Client: An exposed tryptophan sits on a helix of my target, a Bacteroides acyltransferase. What suits the surface around it?

Target sequence: MRKFLLLYSYLLSWLKGINVIILARCAYPEVYIDCRAYFSINSWKNLSIGRRSYVGAYTTLMVVDDPLGKLGKAALFIGRDTYIGEWNNLRAGGGKISIGNNVLISQHVSIIASGHLIEKDKLIALQPWTIDKNGVSIGDDVWIGANSVILPGVIIGRGAVIGAGSIVTKNVPEYAVVAGNPAHIIKYRI

Starting minibinder: SRLSPEEKFDFYDILDDMPKLSPEEIMRRFFDFFKKHPSAIDVFEKQMGGEFPRMMMLMEQLLKMVGVDEEELRRFFDMYRNR

Consultant: Every structure and binding outcome here comes from prediction, with nothing measured. That tryptophan, Trp14, lies among leucines facing binder helices 2 and 4. Helices 1 and 3 cover target Ile22 through Pro29, and helix 1 also reaches target Trp44 and Lys45.

Client: What do Lys8Ile, Phe11Tyr and Tyr12Leu do together in helix 1?

Consultant: They are predicted to impair binding severely. Originally, Lys8 and Tyr12 hydrogen-bond to the target's Ala27 backbone and Tyr28, respectively, while Phe11 rests against target Leu23, Cys26 and Ala27. The mutant cannot be placed reliably, and no single mutation can be blamed.

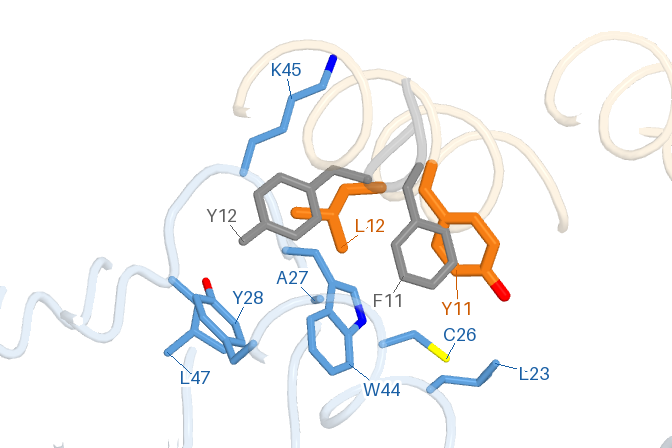
Tyr12Leu and Phe11Tyr are overlaid on the earlier pose, with old side chains gray, new ones orange, and target residues, including Leu23, Tyr28 and Trp44, blue. Only one of the repeated predictions is pictured each time, with dashes for its possible hydrogen bonds; the text counts only contacts that most of the models share.

Client: And Phe11Leu alone?

Consultant: Predicted binding is impaired. Leucine keeps target Cys26 and Ala27 but loses Leu23, probably because it has less reach than the ring.

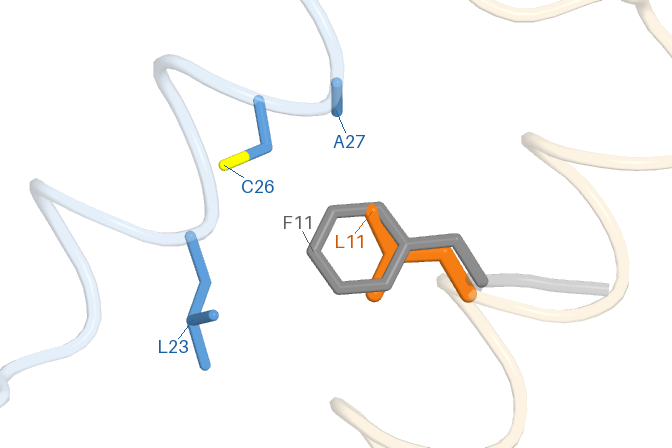
Phe11Leu is shown with target Leu23, Cys26 and Ala27.

Client: What about Leu15Val, Phe44Asp and Arg54Ile, in helices 1, 3 and 4?

Consultant: That combination is expected to impair binding greatly. The original residues meet target Leu23 and Trp44, Cys26, and Trp14, respectively. Burying aspartate's charge could be costly, but without a dependable pose the cause stays open.

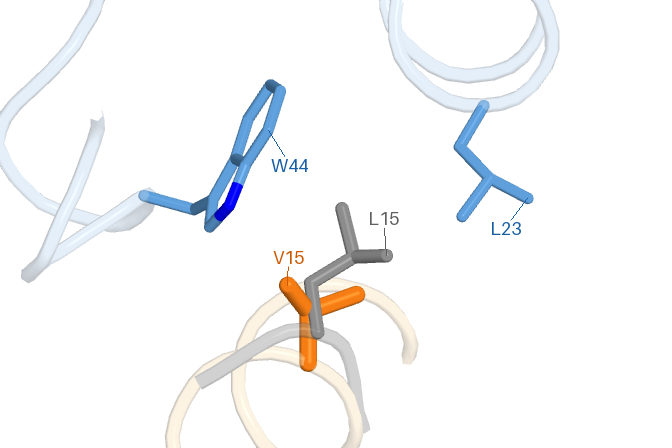
Leu15Val is overlaid on the earlier pose beside target Leu23 and Trp44.

Client: How does Phe11Tyr fare by itself?

Consultant: It is predicted to improve binding, giving the best design so far. The ring still covers target Cys26 and Ala27, and a hydrogen bond to the Leu23 backbone appears. The added hydroxyl likely explains the gain.

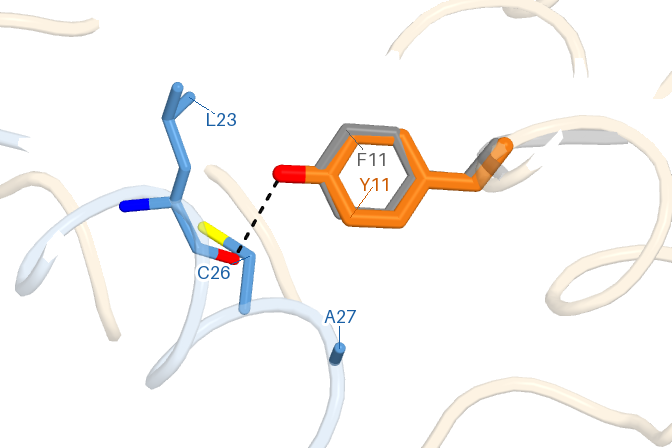
Phe11Tyr appears beside target Leu23, Cys26 and Ala27.

Client: With that carried forward, what about Asp16Tyr in helix 1?

Consultant: Modelled binding is sharply impaired. Aspartate nestles against target Ser43 and Trp44, hydrogen-bonding to the latter's backbone. The mutant has no trustworthy pose; a bulky ring plausibly cannot replace that compact acceptor.

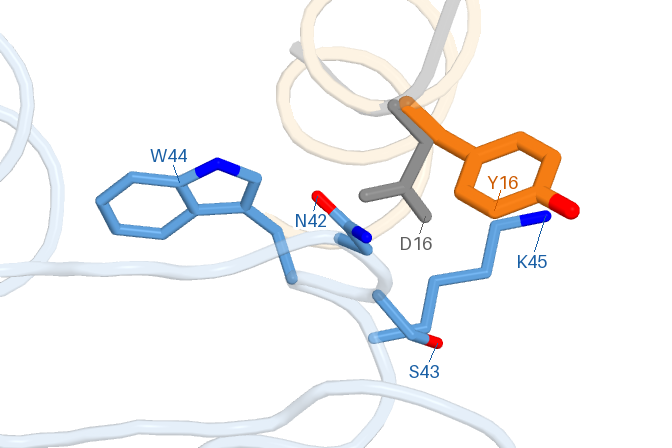
Asp16Tyr is overlaid on the earlier pose near target Ser43, Trp44 and Lys45.

Client: What does Tyr11Trp do?

Consultant: It is predicted to impair binding greatly. Tryptophan touches target Leu23 and keeps the backbone hydrogen bond, but leaves Cys26 and Ala27. Taken with leucine's result, this suggests the side chain must span both sides of the patch.

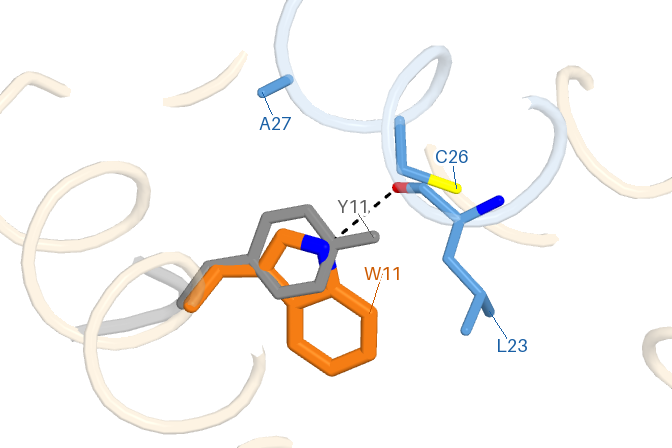
Tyr11Trp is drawn with target Leu23, Cys26 and Ala27.

Client: And Phe44Met in helix 3?

Consultant: A large impairment is predicted. Both side chains touch target Cys26, so the contacts don't explain it. Perhaps the rigid ring fills the space better or braces the binder's fold.

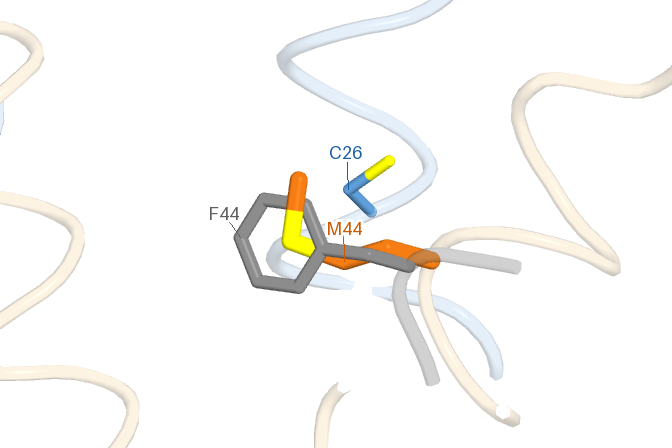
Phe44Met is shown beside target Cys26.

Client: How about Arg2Trp in the opening loop?

Consultant: This mutation is expected to impair binding. Tryptophan lies against target Pro29, Glu30 and Arg51, but gives up arginine's salt bridge to Glu30. The added packing apparently fails to repay the lost charge pairing.

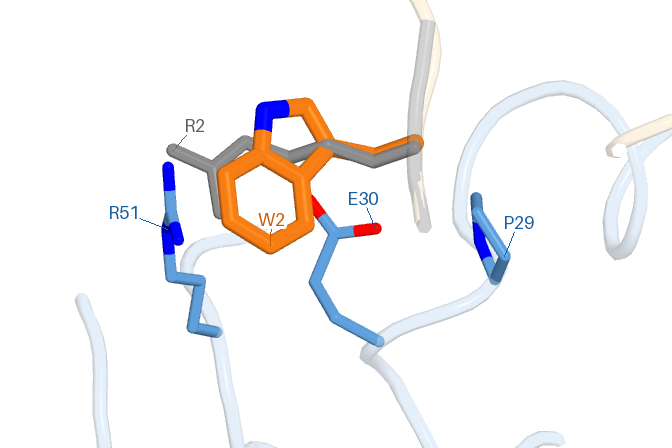
Arg2Trp appears with target Pro29, Glu30 and Arg51.

Client: What happens with Phe9Asn in helix 1?

Consultant: Predicted binding is essentially unchanged, so the mutation is not kept. Phenylalanine leans on target Lys45, whereas asparagine only grazes it, suggesting that this packing contributes little.

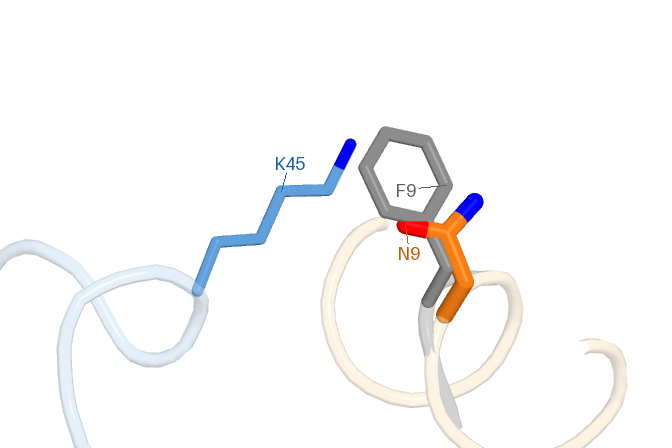
Phe9Asn is drawn beside target Lys45.

Client: And Glu24Phe in helix 2?

Consultant: It is predicted to leave binding about level, and glutamate stays. Glutamate has no lasting target contact, and phenylalanine merely brushes target Leu11. The position seems too peripheral to reward a ring.

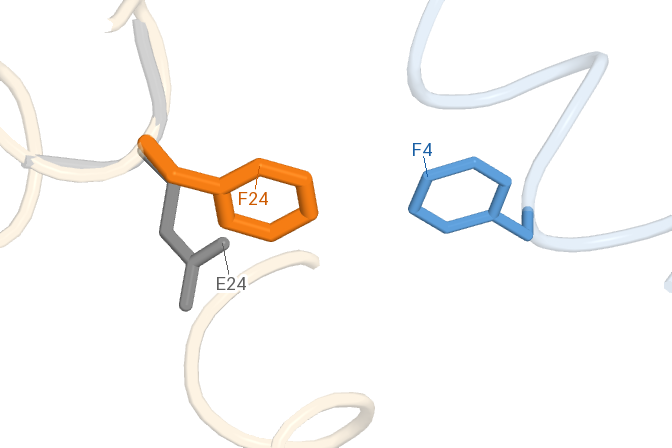
Glu24Phe is shown with target Phe4.

Client: What about Arg2Lys?

Consultant: Computed binding holds steady, and arginine is retained. Lysine preserves the salt bridge to target Glu30, supporting the idea that positive charge is what counts here.

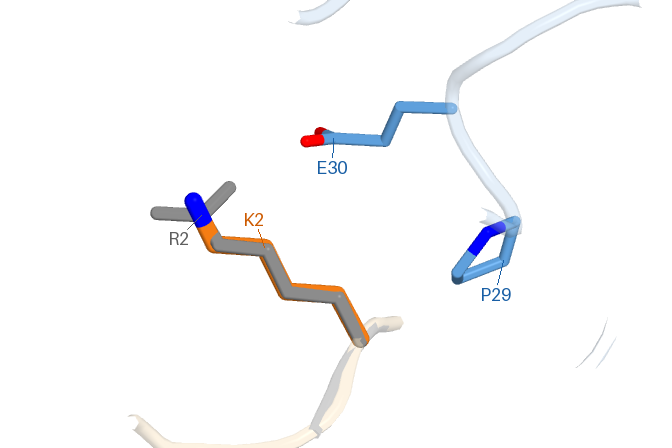
Arg2Lys appears beside target Pro29 and Glu30.

Client: How does Phe44Gly fare?

Consultant: It is predicted to impair binding severely. Removing the side chain ends steady contact with target Cys26, and glycine may also loosen helix 3. As with methionine, the ring appears hard to replace.

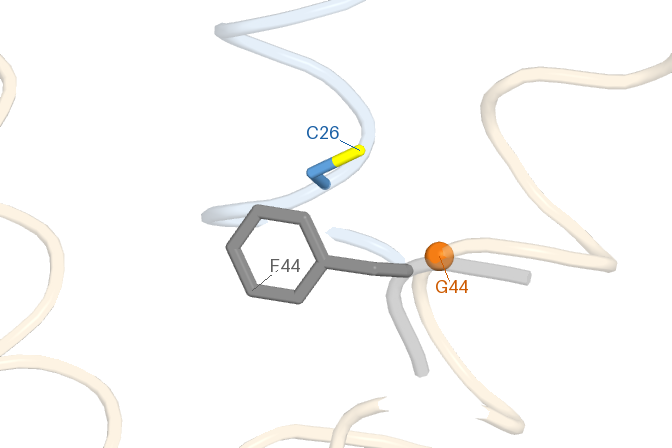
Phe44Gly is drawn with target Cys26.

Client: What does Leu58Gln do in helix 4?

Consultant: Predicted binding improves, making this mutant the best design so far. Leucine contacts target Tyr10, Leu11 and Trp14, while glutamine only skims Trp14. Elsewhere, binder Tyr11 gains packing against target Leu23, while binder Glu51 loses its hydrogen bond to Trp14. The interface may settle differently, but the contacts offer no clear explanation.

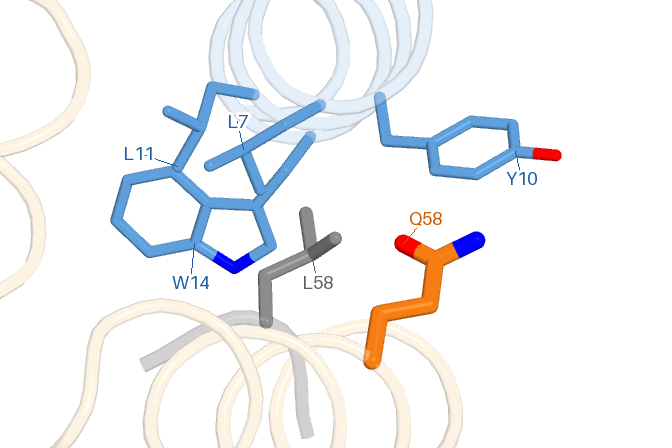
Leu58Gln is shown among target Leu7, Tyr10, Leu11 and Trp14.

Client: On that background, what about Met18Asn, Ile26Phe and Met48Ile, in helices 1, 2 and 3?

Consultant: Together they are expected to impair binding greatly. The original residues touch target Leu23, Leu15 and Ile22, respectively, and the mutant's placement is uncertain. Changing polarity and shape may spoil this hydrophobic fit, though the effects cannot be separated.

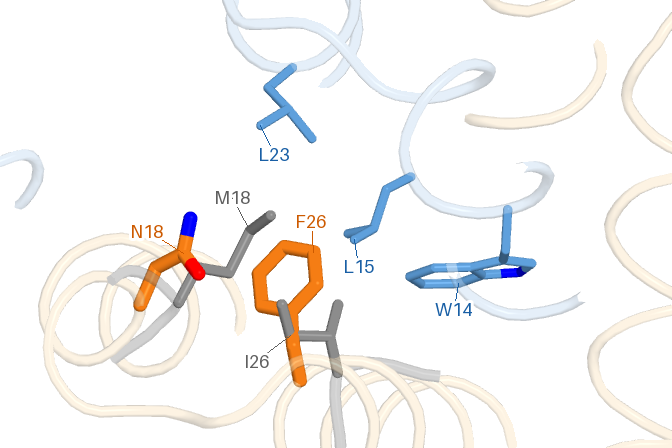
Ile26Phe and Met18Asn are overlaid on the earlier pose near target Trp14, Leu15 and Leu23.

Client: And Phe9Asp and Tyr12Leu in helix 1, with Leu62Phe in helix 4?

Consultant: This set is predicted to improve binding and is carried forward. Asp9 replaces packing against target Lys45 with a salt bridge. Leu12 keeps target Trp44 and Lys45 but loses Ala27 and the hydrogen bond to Tyr28. Phe62 retains target Tyr10 and Leu11, trading Trp14 for Leu7. Charge pairing and hydrophobic fit may both help, but neither is isolated.

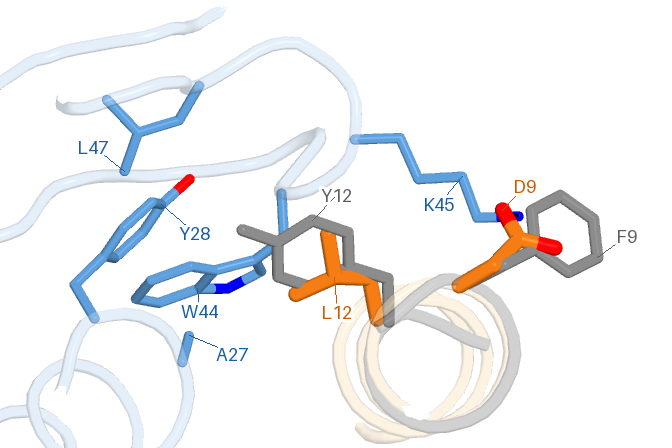
Tyr12Leu and Phe9Asp appear with target Ala27, Tyr28, Trp44 and Lys45.

Client: What about Phe44Met and Gln47Ala in helix 3, with Met55Asp in helix 4?

Consultant: Modelled binding is heavily impaired, and the binder shifts. Met44 still meets target Cys26, Ala47 loses target Pro29, and Asp55 gives up methionine's contacts with target Trp14, Gly17 and Ile18. Aspartate probably suits that nonpolar patch poorly, but Phe44Met alone already carries a large predicted penalty.

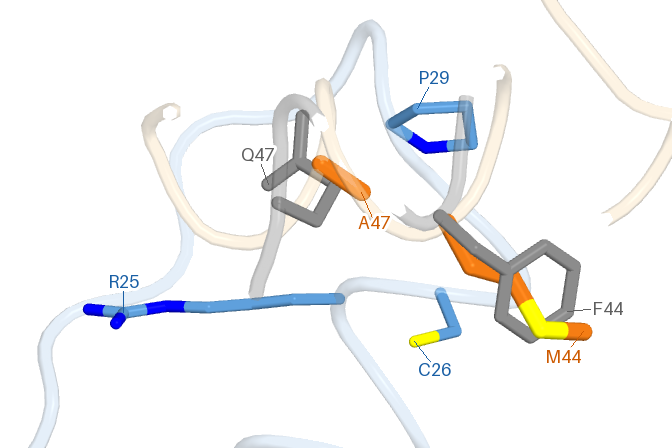
Gln47Ala and Phe44Met are drawn with target Arg25, Cys26 and Pro29.

Client: Which design comes out best overall?

Consultant: The one carrying Phe9Asp, Phe11Tyr, Tyr12Leu, Leu58Gln and Leu62Phe. It is predicted to bind far better than the start, with a confidently modelled interface.

Its sequence: SRLSPEEKDDYLDILDDMPKLSPEEIMRRFFDFFKKHPSAIDVFEKQMGGEFPRMMMQMEQFLKMVGVDEEELRRFFDMYRNR

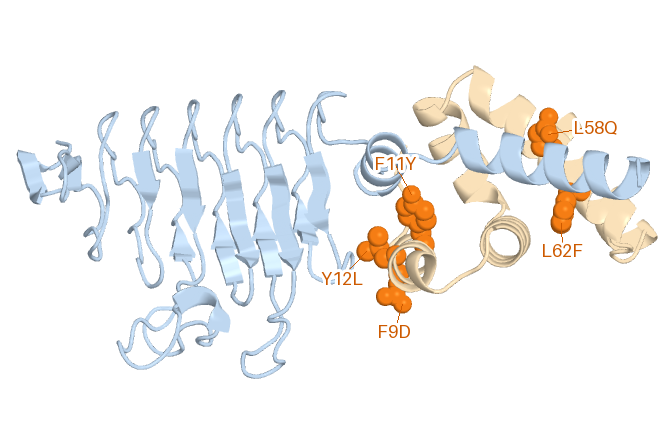
The whole final complex shows the target in pale blue and the binder in pale orange, with side chains that differ from the start as orange spheres.

Client: So what does this target want from a binder?

Consultant: The predictions favor tyrosine at binder position 11, bridging the target's Leu23 backbone and its Cys26 and Ala27 patch, and phenylalanine at 44 against Cys26. They favor aspartate at 16 for the target's Trp44 backbone and a positive charge at 2 for target Glu30.

Around target Trp14 and its neighboring leucines, the preferred design places hydrophobic Met55 and Phe62, yet takes polar glutamine over leucine at 58. It also pairs Asp9 with target Lys45. Support for positions 9, 55 and 62 comes from combined mutations, so it is less certain.

The predictions argue against leucine or tryptophan at 11, removing the ring at 44, putting a bulky ring at 16, or trading the charge at 2 for extra packing.